# A minibinder for a cell wall-binding repeat-containing protein from Peptostreptococcus canis

Target sequence: MSKLLGKKKTAIIASGETFADALSIGTYASENGYPILLVKKNLIPLKISKSLKDLDIKNVYVIGGNSTIDEKVTKQLPKIKERIFGTNRYETSVMIAKSKFSESTHAFISSGNLFSDSLVIGAIGGKHHIPVLLTKQNEAKKTADYIKNSMINEFTVIGGKTAVNDEIIMKILK

Starting binder: MELLREEKIKVKAPGNLEFTLVIPRLRLNGPVYIRAEAEFTEEQLKKSEEYEKKVLEEGIFYIN

The two are predicted to dock like this:
């Protein structure tokens, strides 16, 4: 269904070197019909440059800071409507939620490490205005702190206990 | 921890994929939450890996 991608002349630029940031913005992209175009830190792949032209993209969101997508890339992009990032993938997921999902009462919780998480999210509600918050054992504090100060009171954990164990869940849901 | 119920639903996904979505609903010291996991047959897992590879090669990612 590629005909629906780029319908609004907007795309999202995220790192293709890991998919964590793409996953974190994925539900926002899905609900708006924005394609996520994957780039390297210092290079826009030729196929992506062609897609920007073919889809007539007029403006972009950029997910990730300079350490993830540097100036060599951002100088070549259409107008940057907004750039969203934190100091790591976990904080970036919180910054996305703050920016685009401030009124949401539901969150998806994911490790950010498995492509199959994107398939699960799409099946259960990829377009229902639900942020994807990333976490792991040593990075649960920022997610828990955000949730505590938000309107979020309903949670769907994506993946099994190996990916997001019960200890992390207990910290987040307390 | 208490398992309140579990649902298994066959789903279709991009890349001509099918898998079983497993949704246990759990009670944990008060709040109730859901886990959602994919169960793949061996063939479905191979197709999922092929789809992931195609997405990374083409560079267009989308949650559908």
């Amino acid at each position: 269904m590629s005909k629906l991608l780029g319908k609004k002349k907007t795309a999202i630029i995220a790192s293709g070197e890991t998919f964590a940031d793409a996953l974190s913005i994925g539900t926002y992209a899905s609900e708006n019909g924005y394609p996520i175009l994957l780039v390297k830190k210092n290079l826009i792949p030729l196929k992506i440059s062609k897609s920007l032209k073919d889809l007539d993209i007029k403006n972009v969101y950029v997910i990730g800071g300079n350490s993830t997508i540097d100036e060599k890339v951002t100088k070549q992009l259409p107008k940057i409507k907004e750039r969203i990032f934190g100091t790591n993938r976990y904080e970036t997921s919180v910054m996305i939620a703050k920016s685009k999902f401030s009124e949401s009462t539901h969150a998806f919780i994911s490790s950010g490490n498995l492509f199959s998480d994107s398939l699960v999210i799409g099946a259960i509600g990829g377009k229902h205005h639900i942020p994807v918050l990333l976490t792991k054992q040593n990075e649960a504090k920022k997610t828990a702190d955000y949730i505590k100060n938000s309107m979020i009171n309903e949670f769907t954990v994506i993946g099994g206990k190996t990916a997001v164990n019960d200890e992390i869940i207990m910290k987040i849901l307390k | 921890m208490e398992l309140l119920r579990e649902e298994k639903i066959k789903v279709k996904a991009p890349g001509n994929l099918e898998f079983t979505l497993v949704i246990p609903r759990l009670r944990l010291n008060g709040p109730v939450y859901i886990r959602a996991e994919a169960e793949f047959t061996e063939e479905q897992l191979k197709k999922s890996e092929e789809y992931e590879k195609k997405v990374l090669e083409e560079g267009i990612f989308y949650i559908n």

All structures and effects on binding described here are a prediction model's plausible estimates, not measurements.

## The binder's C-terminal loop

Trial 1 makes the mutation F61Y in the starting design, which is the initial template. Binder F61 sits among target A22, I36, L38, F115 and S118, and its backbone hydrogen-bonds to I36. The predicted effect is negative. Tyrosine keeps the backbone bond and reaches target F19 but loses L38, perhaps because its hydroxyl is awkward in this largely nonpolar pocket.

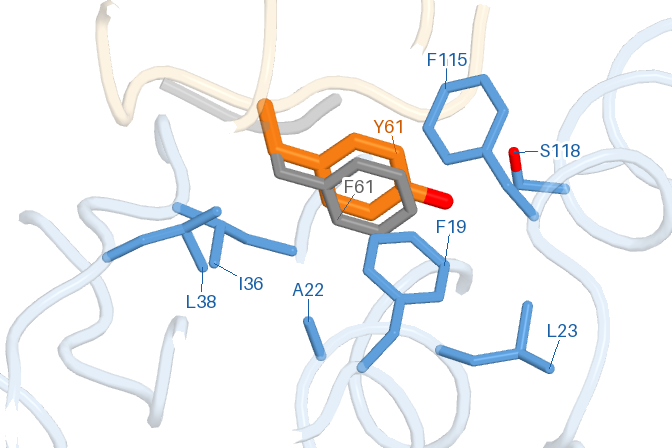
F61Y among target F19, A22, I36, L38, F115 and S118, with the old side chain gray, the new one orange and target residues blue. Only one of the repeated predictions is pictured each time, with dashes for its possible hydrogen bonds; the discussion ignores those that don't recur across predictions.

Trial 2 combines E57L and Y62R. Binder E57, in the helix, grazes target K47, while Y62, in the following loop, touches target L5 and hydrogen-bonds to K127. The variant is a far poorer predicted binder, and the model cannot place it reliably. Removing an acid near one lysine and adding a positive charge near another may be unfavorable, but the mutations cannot be judged separately.

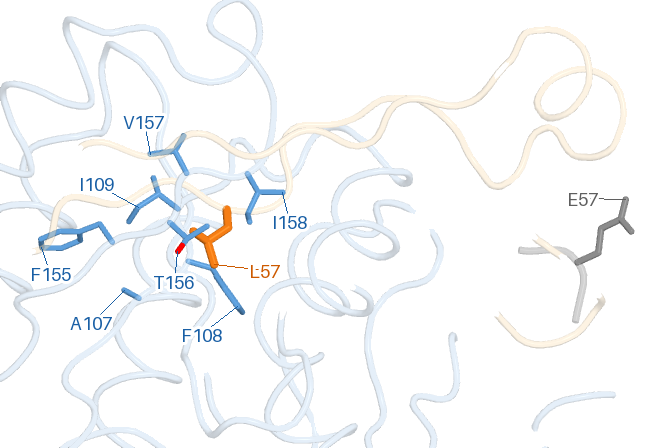
E57L with the variant superimposed on the template's pose, showing target A107 to I109 and F155 to I158.

## The binder's second strand

Trial 3 introduces L21W, replacing a leucine that rests against target V120 and I124. This design is expected to be a much weaker binder. Tryptophan touches I124 and T156 but leaves V120, and binder A36 and L28 lose target I124 and M170, respectively. The bulky ring probably shifts the surrounding interface.

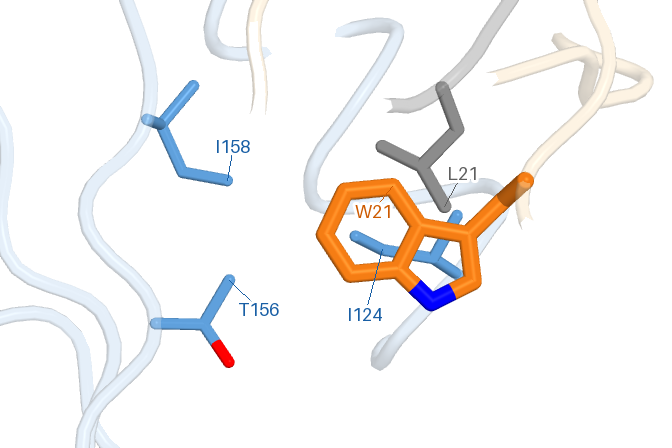
L21W beside target I124, T156 and I158, with the old binder superimposed on the new pose.

Trial 4 tests L21Y at the same leucine, next to target V120 and I124. The predicted effect is strongly negative. Tyrosine makes no consistent contact with the target, and binder A36 and L28 lose the same partners as before. An aromatic ring seems to fit poorly here.

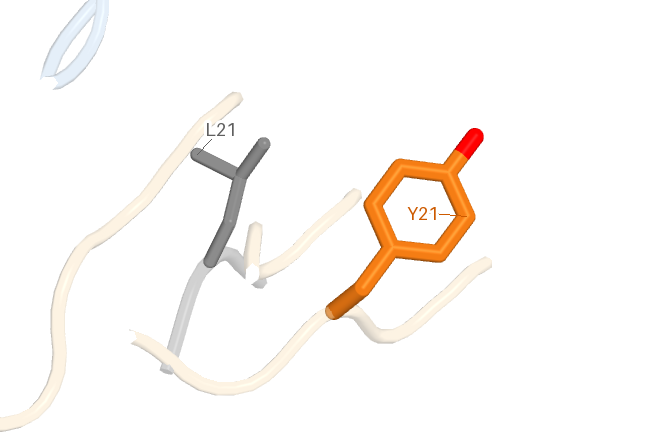
L21Y with the old binder superimposed on the new pose and no target residue near enough to draw.

## The strand pairing and its flanks

Trial 5 makes I34E in the binder's third strand. I34 pairs through backbone hydrogen bonds with target F155 and V157, and its side chain touches T156. The result is a better predicted binder, and it becomes the template. Glutamate preserves the pairing but drops the T156 contact, so the contacts do not explain the gain.

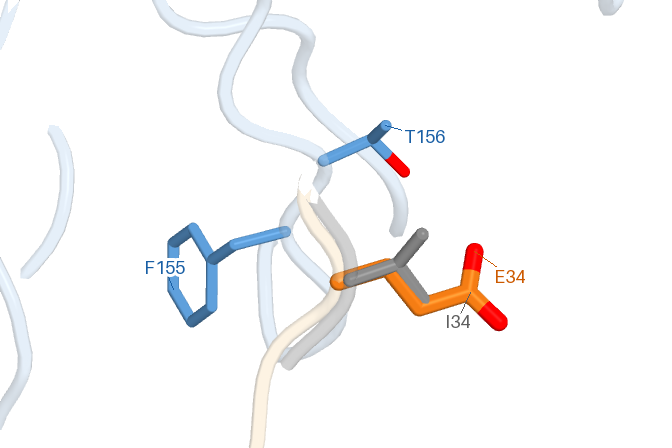
I34E beside target F155 and T156.

Trial 6 joins E34Y with E52P. Binder E34 pairs with target F155 and V157, and E52, in the helix, lies against target F115. The predicted effect is strongly negative, with no dependable binding mode. Proline lacks the backbone NH that a helix needs and is a plausible cause, although the tyrosine may contribute.

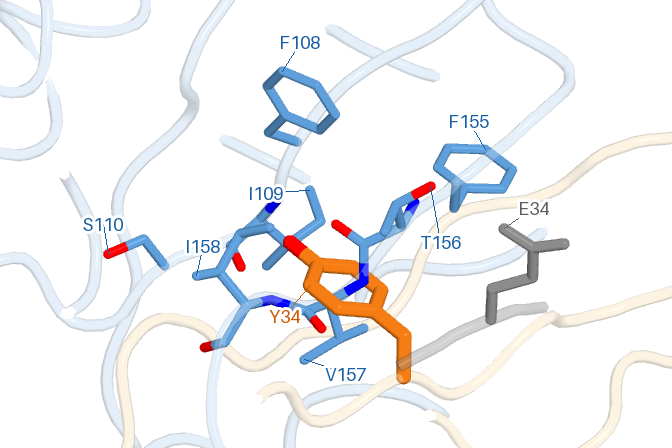
E34Y with the variant superimposed on the template's pose, showing target F108 to S110 and F155 to I158.

In trial 7, A36N accompanies I63H. Binder A36 touches target I124 and makes backbone bonds to V157 and G159. Binder I63, in the C-terminal loop, fits against target G26, S118 and I121, with a backbone bond to S30. The pair is expected to yield a much weaker binder. N36 keeps its contacts and adds T156, whereas H63 loses S118, I121 and the hydrogen bond, and binder F61 loses target A22 and L38. The polar histidine may unseat the loop, though neither mutation is tested alone.

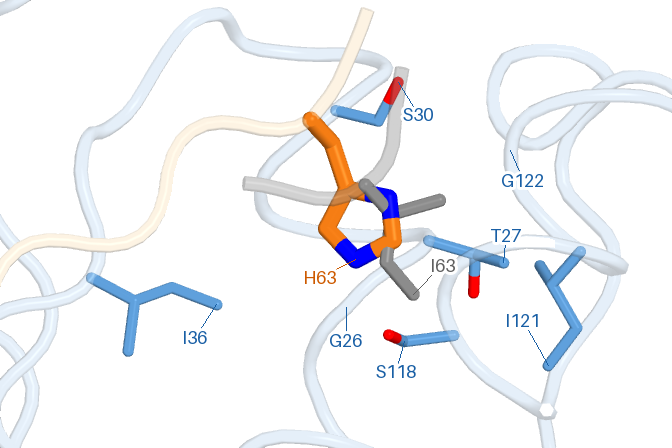
I63H among target G26, T27, S30, I36, S118, I121 and G122.

Trial 8 places L21R in the second strand, where the leucine meets target V120 and I124. The variant is a far poorer predicted binder. Arginine retains only I124, and a charge is likely unwelcome on this nonpolar patch. Tryptophan, tyrosine and arginine are all larger than leucine, suggesting that space is limited.

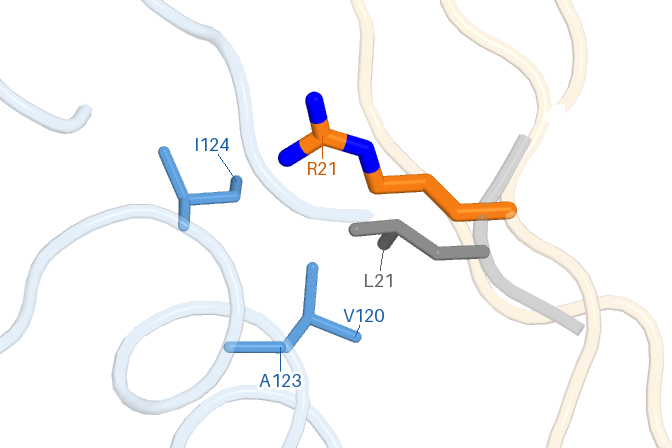
L21R near target V120, A123 and I124.

## The nonpolar patches

Trial 9 combines L28F and F61S. Binder L28, in a loop, contacts target I169 and M170, while F61 now lies among target F19, A22, I36, L38, F115 and S118. The predicted effect is negative. F28 trades I169 for L173, and S61 keeps only its backbone bond to I36. Emptying the pocket is the likelier cause, but this trial does not isolate it.

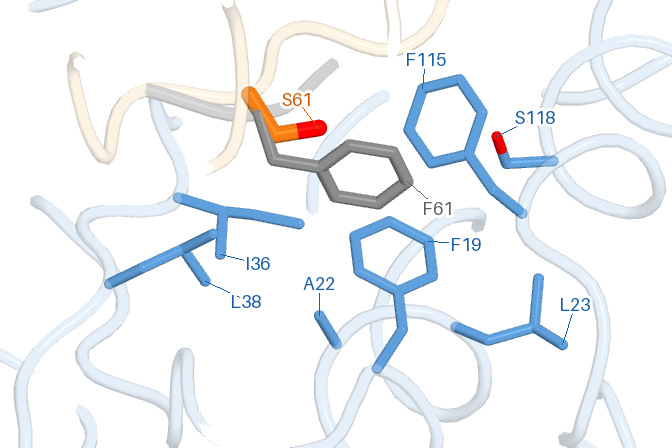
F61S among target F19, A22, L23, I36, L38, F115 and S118.

Trial 10 makes Y51Q in the binder's helix, where tyrosine covers target F115 and L119. Predicted binding is essentially unchanged, and the template stays. Glutamine still reaches F115 but not L119, so the aromatic ring appears dispensable.

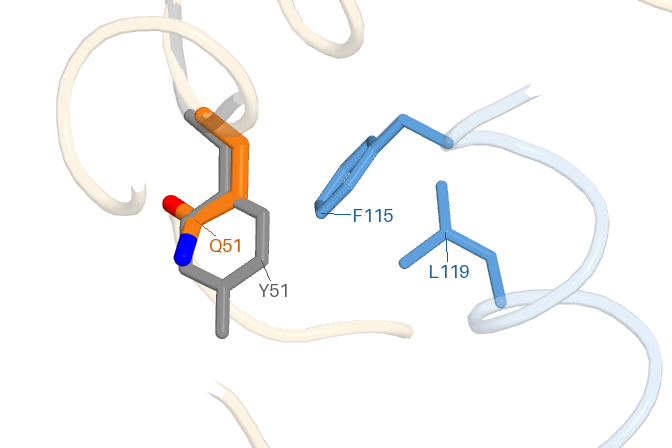
Y51Q beside target F115 and L119.

Trial 11 pairs F19Y with R35F. Binder F19, in the second strand, touches target L119 and V120. Binder R35, in the third, lies along target V157 and K161, hydrogen-bonds to the backbone of G159, G160 and V164, and forms a salt bridge with D166. A much weaker binder is expected. Y19 loses V120 but gains a hydrogen bond to the L119 backbone. F35 touches V157, G160, K161 and I169 but cannot replace arginine's polar bonds. Their loss probably matters, though F19Y may share responsibility.

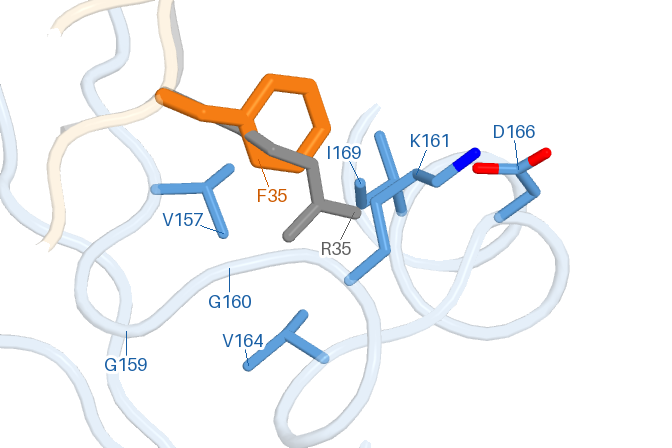
R35F among target V157, G159, G160, K161, V164, D166 and I169.

Trial 12 introduces Y33F and S48Q. Binder Y33, in the third strand, rests on target V157, I169 and L173, and S48, in the helix, only brushes target L119. The predicted effect is positive, and both mutations enter the template. F33 keeps the same partners, while Q48 lightly touches F115, S116 and L119. Removing a hydroxyl may suit the nonpolar patch, and glutamine generally favors helices more than serine does, but either mutation could account for the gain.

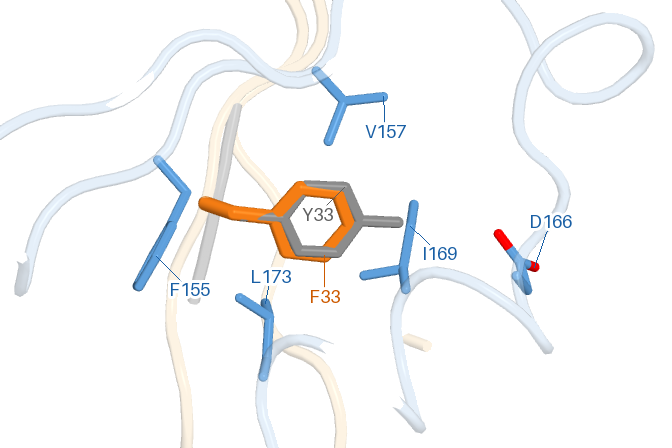
Y33F near target F155, V157, D166, I169 and L173.

## Side chains around the paired strands

Trial 13 tests E34L, where glutamate's backbone pairs with target F155 and V157. The variant is neither a better nor a poorer predicted binder, and E34 stays. Leucine keeps the pairing and touches T156. Because it matches glutamate, the earlier gain over isoleucine is unlikely to depend on charge alone.

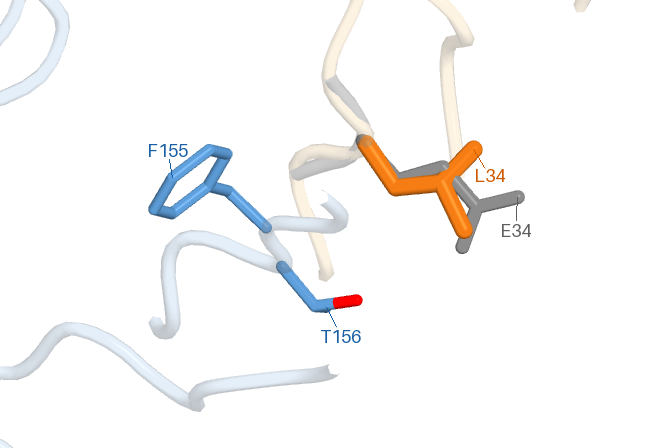
E34L beside target F155 and T156.

Trial 14 makes L28F alone, replacing the leucine against target I169 and M170. The predicted effect is negligible, and the mutation is not kept. Phenylalanine retains only M170, apparently at little cost. Although the template has changed since trial 9, this points to F61S as the harmful mutation there.

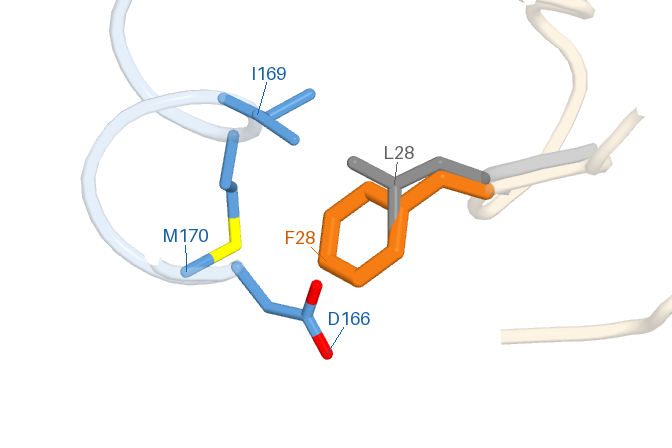
L28F near target D166, I169 and M170.

## Peripheral positions and the third strand

Trial 15 introduces Y62H in the C-terminal loop, where tyrosine hydrogen-bonds to target K127. The design is expected to bind about as well as the template, which is retained. Histidine has no lasting target contact, suggesting that this bond contributes little and that its loss alone does not explain trial 2.

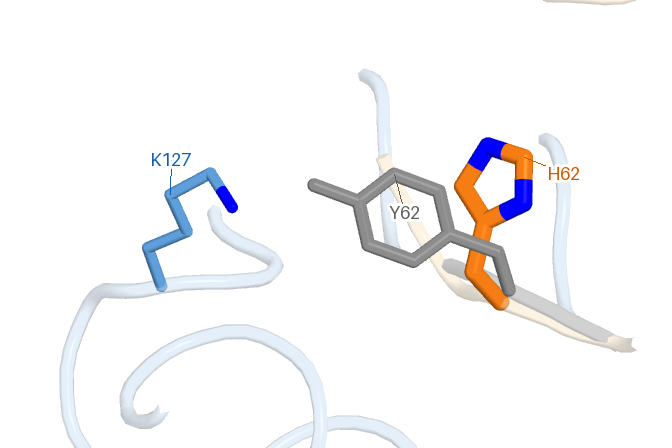
Y62H near target K127.

Trial 16 makes P24K in the binder's second strand, at a proline with no consistent target contact. The variant is expected to be a stronger binder and becomes the template. Lysine makes no steady contact either. Elsewhere, binder E34 gains target T156 and R35 gains G160 but loses V157, while binder L21 and A36 lose target I124. These shifts offer no clear explanation; replacing proline may simply let the strand adopt a more regular shape.

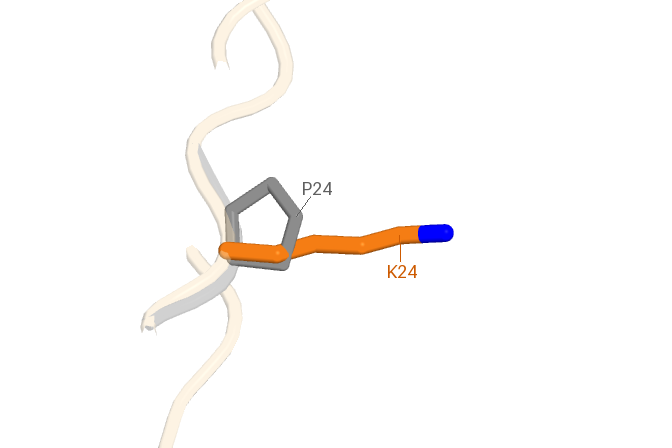
P24K, with no target residue near enough to draw.

Trial 17 combines E34D and A36Y. Binder E34 pairs with target F155 and V157 and touches T156, while A36 makes only backbone bonds, to target V157 and G159. The predicted effect is neutral, and neither mutation is adopted. D34 keeps the same contacts, and Y36 adds I124 and T156 with the pairing intact. Position 36 seems to have room for a ring, at least alongside D34, but the added contacts bring no net benefit.

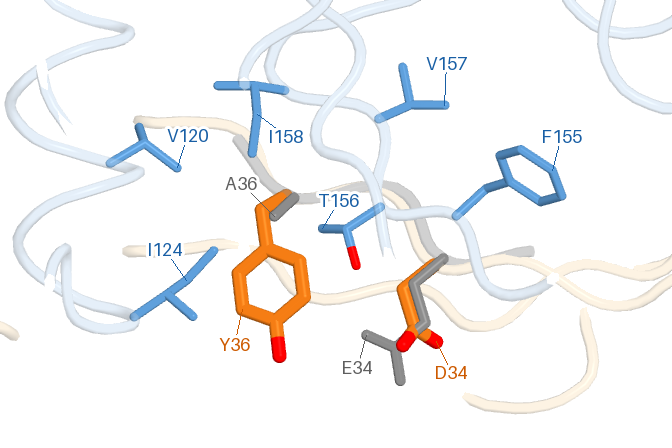
E34D and A36Y near target V120, I124 and F155 to I158.

## The complete interface

The best design comes from trial 16 and carries P24K, Y33F, I34E and S48Q. It is a far better predicted binder than the starting design, and its interface is modelled with confidence.

Final binder: MELLREEKIKVKAPGNLEFTLVIKRLRLNGPVFERAEAEFTEEQLKKQEEYEKKVLEEGIFYIN

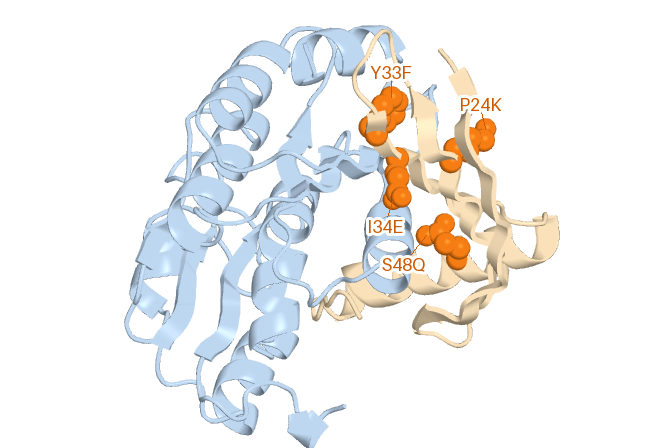
The final complex, with the target pale blue, the binder pale orange and side chains that differ from the start as orange spheres.

The predictions favor a binder that pairs with two target strands through its backbone: positions 34 and 36 with target F155, V157 and G159, and positions 59 and 61 with target L38 and I36. Position 34 does well with glutamate or leucine. Arginine appears to suit position 35, where it bonds to the target's G159–V164 loop and D166.

Nonpolar side chains are favored around these strands: phenylalanine at 61 for the pocket by target F115, isoleucine at 63 against I121, and phenylalanine at 33 over V157, I169 and L173. The evidence for 33, 35 and 63 comes only from paired mutations. Leucine is preferred at 21, although it has no steady target contact in the final model, and lysine is preferred to proline at 24. Positions 28, 51 and 62 tolerate the single substitutions tried.

The predictions argue against large aromatic or charged side chains at 21 and against tyrosine or, probably, serine at 61. Less certainly, they also disfavor proline within the helix, the loss of R35, histidine at 63, and E57L together with Y62R.